# Minibinder substitutions against a bacterial arsenate reductase

The target is a bacterial arsenate reductase.

Target sequence: MYTIYGIKNCSTMKKAFTWLESEGLAYTFVDYAKQKPSLEDLQRWQAGFGELPVNKAGTTFRKFKEAYEAASAEEQAQLLIANPSALKRPILEGPGLLLKSFKAEEWAHHLIKS

Starting binder sequence: QMSPEEMLRFLFRILRILRRRGHSGRARRLRRIVIQLIIIVLAEYSEIELKRAEGEEEEEEEEEEEENQ

All structures and outcomes here are computational predictions, not laboratory measurements.

## E49I and E56Q

Binder Glu49 hydrogen-bonds to target Thr60 and forms a salt bridge with Lys63, while binder Glu56 makes backbone-mediated hydrogen bonds with target Thr59 and Arg89. Per the model, binding after E49I and E56Q moves neither up nor down, and the parent sequence stays. Both new residues only graze the target. The binder shifts, bringing its Leu42 against target Ala82 and Asn83, which may offset the lost bonds.

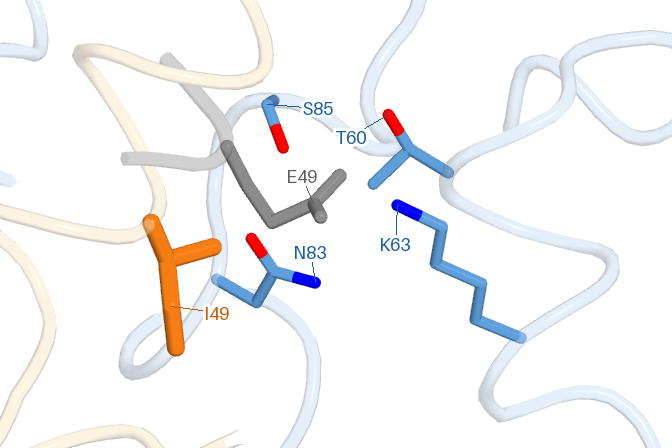
E49I near target Thr60, Lys63, Asn83 and Ser85, with the old side chain gray, the new one orange and target residues blue. Throughout, dashed lines are the polar contacts of just the one model drawn; a bond that most other predictions lack is treated as absent in the text.

## F12E

Binder Phe12, in the first helix, lies against target Lys63, Phe64, Glu66 and Ala67. The F12E change is predicted to help binding and is carried forward. Glu12 keeps most of that packing and hydrogen-bonds to the backbone of target Lys65, Glu66 and Ala67. Its carboxylate probably satisfies exposed backbone NH groups, which a phenyl ring cannot do. Binder Glu5 also gains a salt bridge with target Lys63.

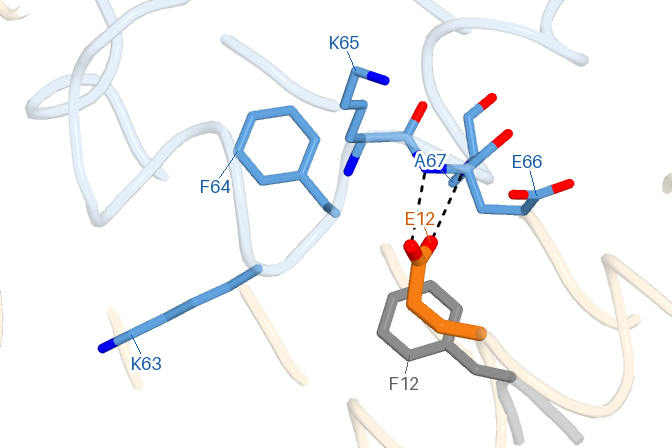
F12E beside target Lys63 through Ala67.

## R19L and E59L

Binder Arg19 forms salt bridges with target Glu66 and Glu69, and binder Glu59 brushes target Asn55. After R19L and E59L, the binder is expected to hold on about as tightly as the parent sequence, which is retained. Leu19 contacts only target Ala70, and Leu59 meets target Ala57. Either the salt bridges add little or the new packing compensates.

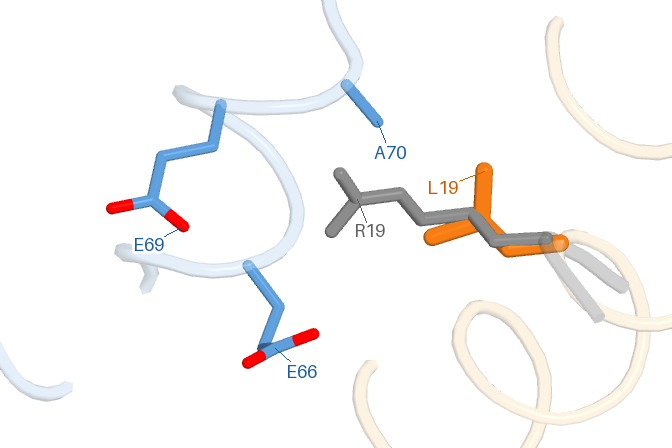
R19L with target Glu66, Glu69 and Ala70.

## Q36R and E57V

Binder Gln36, in the second helix, hydrogen-bonds to target Gln78, and the binder's loop residue Glu57 grazes target Ser11. Modelled binding after Q36R and E57V stays level with the parent sequence, so neither is kept. Neither new residue makes a lasting contact, suggesting that the bond to Gln78 is dispensable.

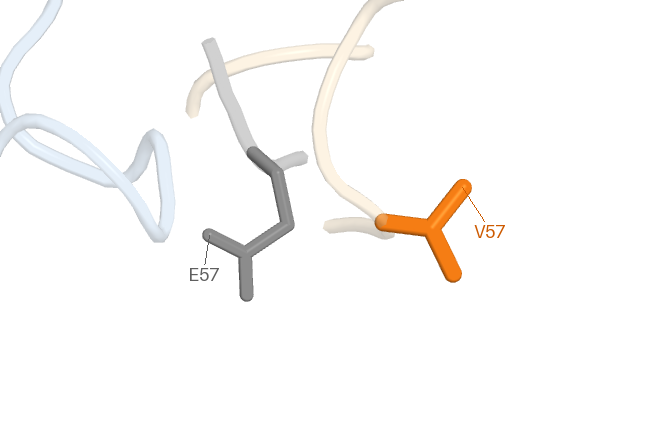
E57V, with the old binder laid onto the new pose and no target residue close enough to draw.

## L8I and E59R

Binder Leu8 rests against target Lys63, and binder Glu59 lightly touches target Asn55. The L8I and E59R changes are predicted to be neutral for binding and are dropped. Ile8 only skims Lys63, and Arg59 finds no regular partner. A similarly sized aliphatic residue seems tolerable at position 8.

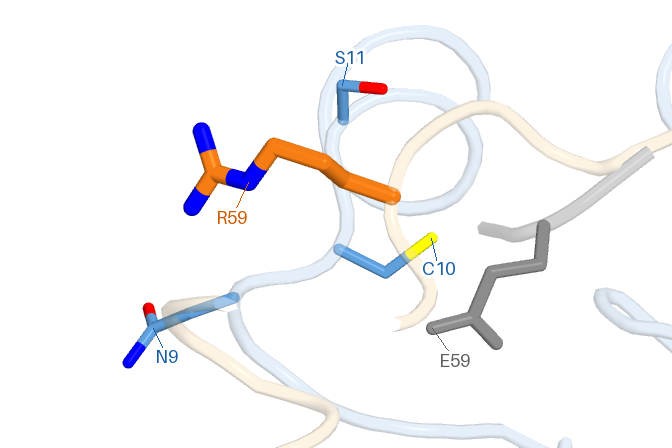
E59R near target Asn9, Cys10 and Ser11, with the old binder laid onto the new pose.

## I39L and R52K

Binder Ile39 sits against target Gln78 and Leu79, while binder Arg52 grazes target Thr59 and Thr60. After I39L and R52K, the binder is predicted to hold on more loosely than the parent sequence, which stands. Leu39 keeps the same partners, but Lys52 lies near target Lys63 and binder Gln36 loses its hydrogen bond. Charge repulsion or a poorer leucine fit could be responsible.

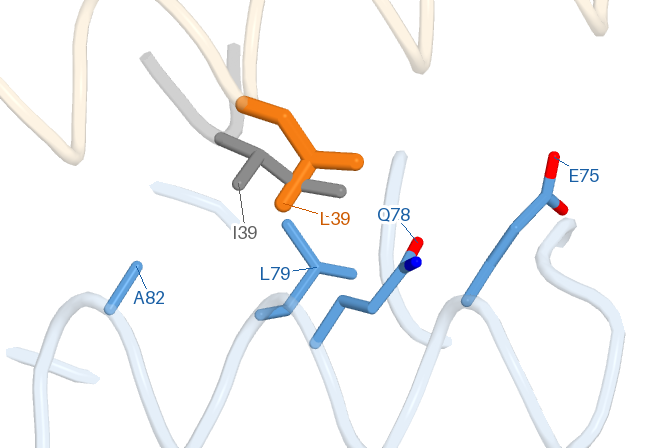
I39L among target Glu75, Gln78, Leu79 and Ala82.

## A43I

Binder Ala43 makes glancing contact with target Lys36 and Ala82. Per the model, A43I moves binding neither up nor down, and the parent sequence remains. Ile43 settles against Ala82, but the salt bridge from binder Glu5 and the hydrogen bond from binder Gln36 disappear, perhaps cancelling the gain.

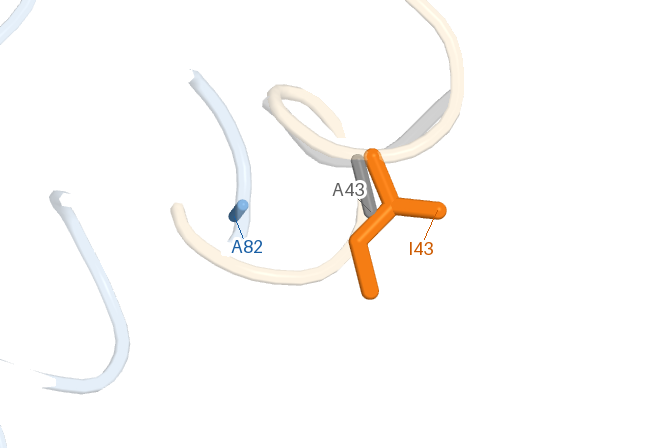
A43I next to target Ala82.

## L8Y

This variant replaces binder Leu8, which leans on target Lys63, with tyrosine. The L8Y change is predicted to hurt binding and is discarded. Tyr8 hydrogen-bonds to the Lys63 backbone and reaches target Phe64, while binder Glu12 loses contact with Phe64 and its bond to the target Glu66 backbone. The ring probably crowds a more valuable neighbor.

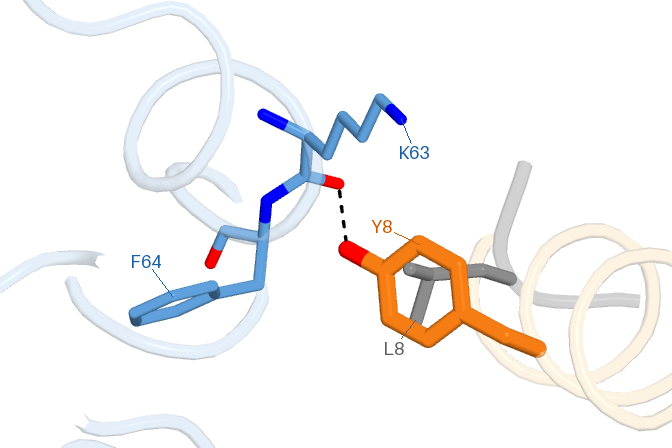
L8Y with target Lys63 and Phe64.

## E54P and E57N

Binder Glu54 contacts target Ile7 near the like-charged Asp31, and binder Glu57 brushes target Ser11. After E54P and E57N, the expected hold matches that of the parent sequence, which is kept. The binder shifts: Pro54 grazes target Asn9, and Asn57 meets target Ile7 and bonds through its backbone to Arg89. Salt bridges to target Lys63 give way to one with Lys36, apparently an even trade.

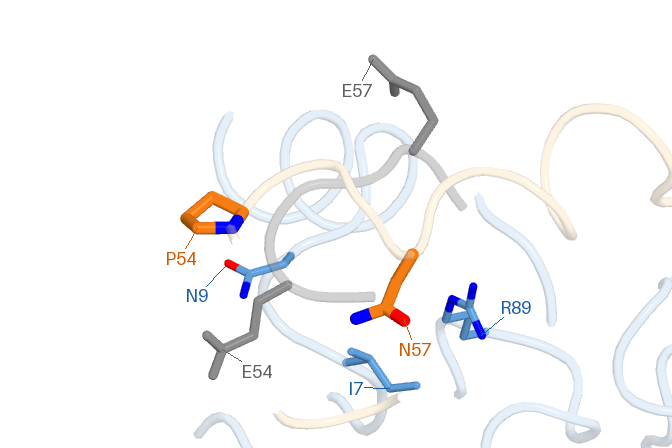
E54P and E57N near target Ile7, Asn9 and Arg89, with the old binder laid onto the new pose.

## Y45H

Binder Tyr45 lies along target Lys63 and hydrogen-bonds to it. Computed binding after Y45H is about level with the parent sequence, so tyrosine stays. The shorter His45 has no consistent target contact, implying that the tyrosine's interactions contribute little.

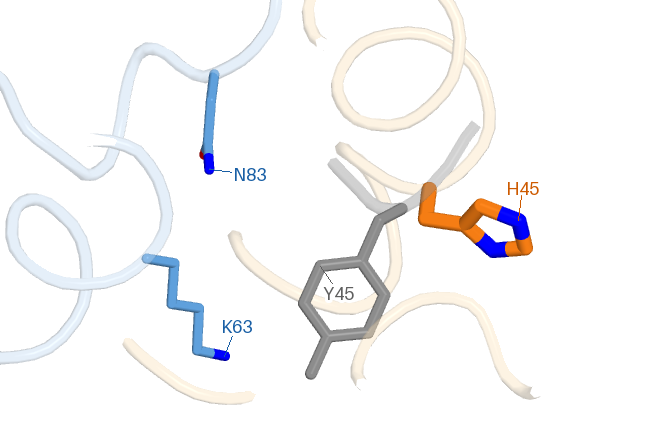
Y45H near target Lys63 and Asn83.

## L15M and A53D

Binder Leu15 covers target Glu66, Ala67 and Ala70, while binder Ala53 skims target Ile7, Cys10 and Arg89. The L15M and A53D changes are modelled as neutral for binding and are not adopted. Met15 retains Glu66 and Ala67, and Asp53 only grazes target Asn9. Methionine likely preserves enough nonpolar contact to stand in for leucine.

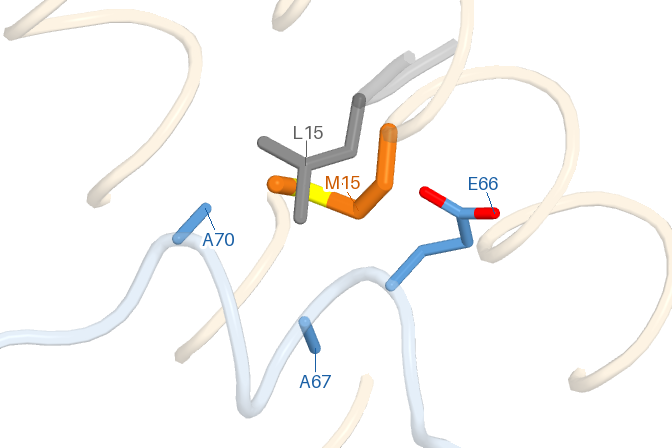
L15M against target Glu66, Ala67 and Ala70.

## E54Q

Binder Glu54 touches target Ile7 and lies close to target Asp31. After E54Q, the binder is predicted to hold on about as tightly as the parent sequence, which continues unchanged. Gln54 removes the like-charge pairing but also leaves the interface, so the repulsion is probably minor or balanced by the packing.

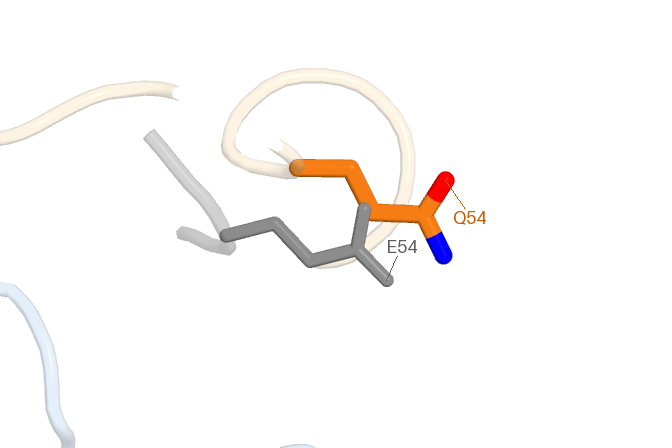
E54Q, with the old binder laid onto the new pose and no target residue within drawing range.

## L15R and E59Q

Binder Leu15 rests on target Glu66, Ala67 and Ala70, and binder Glu59 brushes target Asn55. Per the model, binding after L15R and E59Q moves downward, and both are dropped. Arg15 forms a salt bridge with Glu66, but binder Glu12 loses its contacts with target Phe64 and Glu66. Gln59 has no stable partner. Since other substitutions at 59 appear harmless, interference from Arg15 is the likelier cause.

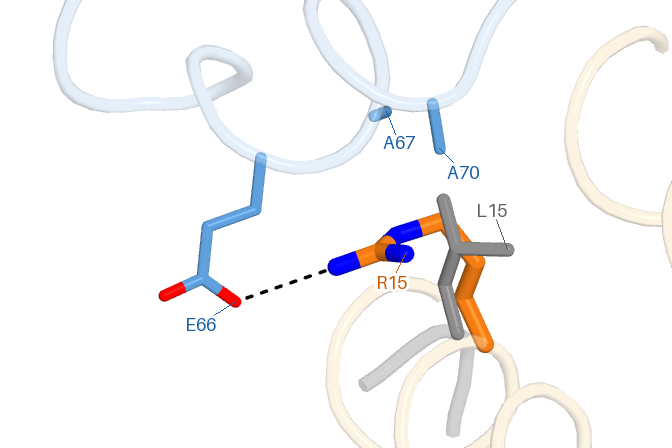
L15R beside target Glu66, Ala67 and Ala70.

## L8P and E57Q

Binder Leu8 contacts target Lys63, and binder Glu57 grazes target Ser11. The L8P and E57Q changes are predicted to hurt binding, leaving the parent sequence in place. Gln57 behaves much like the glutamate, whereas Pro8 only skims Lys63, and binder Tyr45 loses that lysine too. Proline lacks the NH needed for helical hydrogen bonding and may distort the first helix.

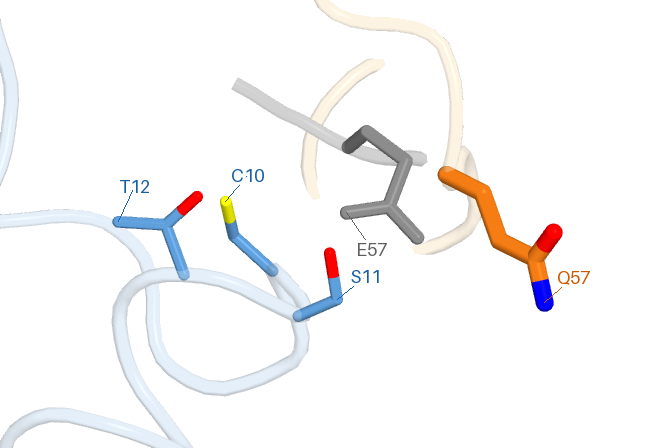
E57Q near target Cys10, Ser11 and Thr12.

## L50F and E64Q

Binder Leu50 sits among target Ile7, Ala33, Pro84 and Ser85, while binder Glu64 has no regular target contact. After L50F and E64Q, the binder is expected to hold on more tightly than the parent sequence, and both are carried forward. Phe50 trades Ser85 for target Tyr32, and the binder shifts, pairing its Glu47 with target Lys36. Gln64 remains free of the target here. The ring plausibly fills this largely nonpolar patch better, though neither substitution is tested alone.

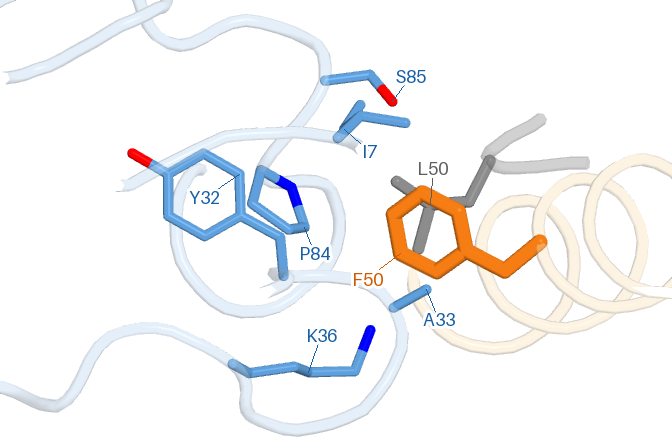
L50F with target Ile7, Tyr32, Ala33, Lys36, Pro84 and Ser85.

## R16M and E62D

Binder Arg16 forms a salt bridge with target Glu66, and binder Glu62 has no persistent partner. Modelled binding after R16M and E62D falls relative to the parent sequence, which is retained. Met16 still touches Glu66 but cannot pair with its charge, and Asp62 brushes target Lys88. The binder also shifts and loses its salt bridge to target Lys36. The missing charge pairs are a likely explanation.

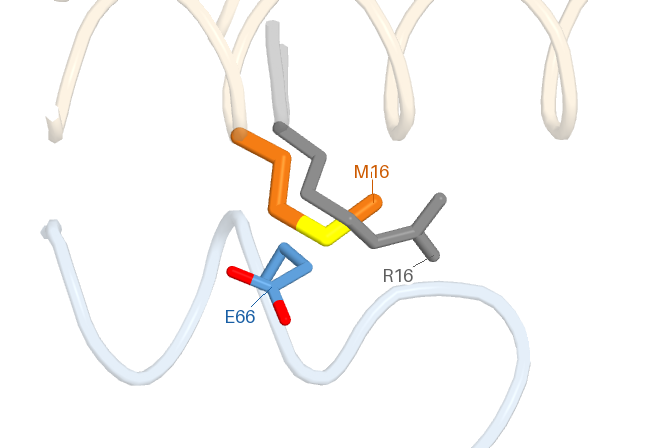
R16M next to target Glu66.

## E12F and R16E

Binder Glu12 bonds to the backbone of target Lys65 through Ala67, and binder Arg16 pairs with target Glu66. The E12F and R16E changes are predicted to hurt binding severely and are rejected. The model cannot place this binder reliably, so its contacts cannot be read. Presumably, removing the backbone bonds while setting an acid opposite Glu66 undermines the first helix's attachment.

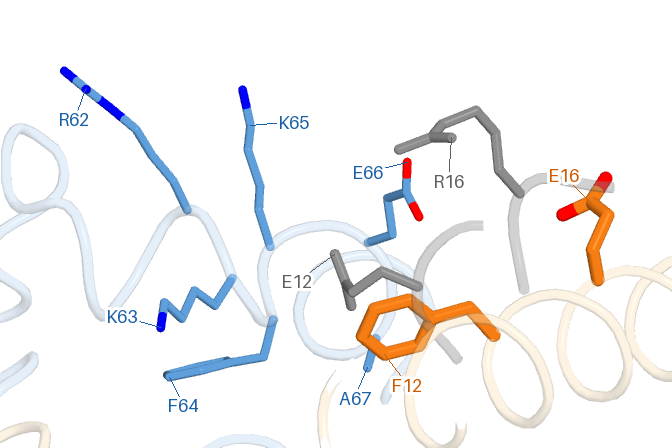
E12F and R16E with target Arg62 through Ala67.

## S46Q and E56G

Binder Ser46 contacts target Asn83, and binder Glu56 now only grazes target Asn9. After S46Q and E56G, the binder is predicted to hold on more tightly than the parent sequence, and both are carried forward. Gln46 extends to target Pro84 and hydrogen-bonds to the backbone and side chain of Ser85. Gly56 has no steady partner, but binder Ala53 gains a backbone bond to Asn9 and binder Glu58 pairs with target Lys14. Glutamine's reach and glycine's flexibility may both contribute.

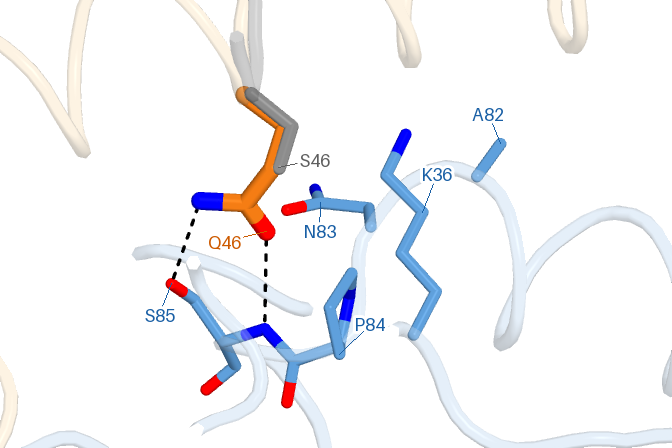
S46Q with target Lys36 and Ala82 through Ser85.

## L8F and R19K

Binder Leu8 now only brushes target Lys63, while binder Arg19 forms salt bridges with target Glu66 and Glu69. Per the model, binding after L8F and R19K moves sharply downward, and neither is kept. Phe8 presses on target Lys63 and Phe64, binder Glu12 loses contact with both, and Lys19 disengages. Because the R19L variant is neutral and L8Y unfavorable, aromatic crowding is the stronger suspect, though Lys19 may add to the loss.

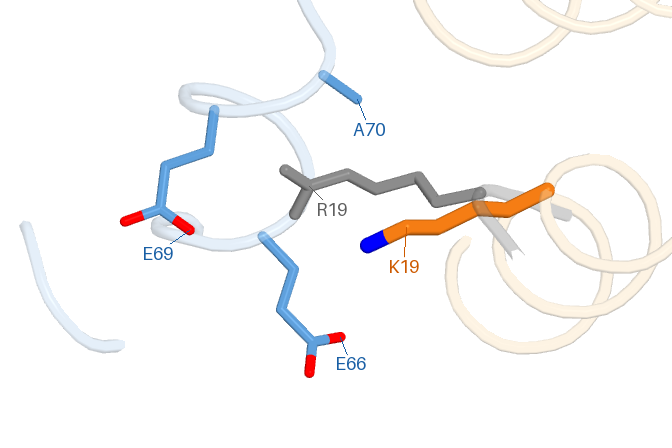
R19K near target Glu66, Glu69 and Ala70.

## The final design

The best design carries F12E, S46Q, L50F, E56G and E64Q. It is predicted to bind far better than the starting binder, with a confidently modelled interface.

Final binder sequence: QMSPEEMLRFLERILRILRRRGHSGRARRLRRIVIQLIIIVLAEYQEIEFKRAEGGEEEEEEEQEEENQ

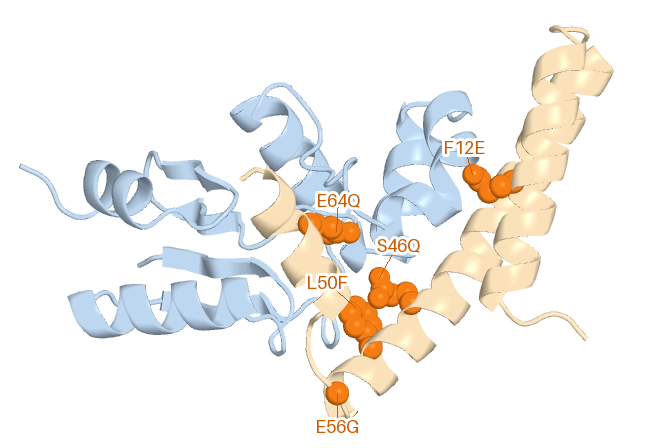
The final complex, with the target pale blue, the binder pale orange and side chains that differ from the start as orange spheres.

## What the predictions favor

On the binder's first helix, the predictions favor glutamate at 12 to engage the backbone of target Lys65 through Ala67, and arginine at 16 opposite target Glu66. Modest nonpolar residues suit positions 8 and 15, apparently leaving Glu12 undisturbed.

On the second helix, binder Ile35, Ile38, Ile39 and Leu42 supply nonpolar contact around target Phe64, Ala67, Ala70 and Leu79, though only position 39 is varied. The favored design places glutamine at 46 toward target Ser85, an aromatic ring at 50 beside target Tyr32 and Pro84, and glycine at 56 in the loop, each supported only by a paired substitution. Binder positions 43, 45 and 54 appear tolerant.

The predictions argue against aromatics or proline at binder position 8, arginine at 15, loss of the positive charge at 16, and I39L combined with R52K. A new contact seems a poor trade whenever it disturbs binder Glu12.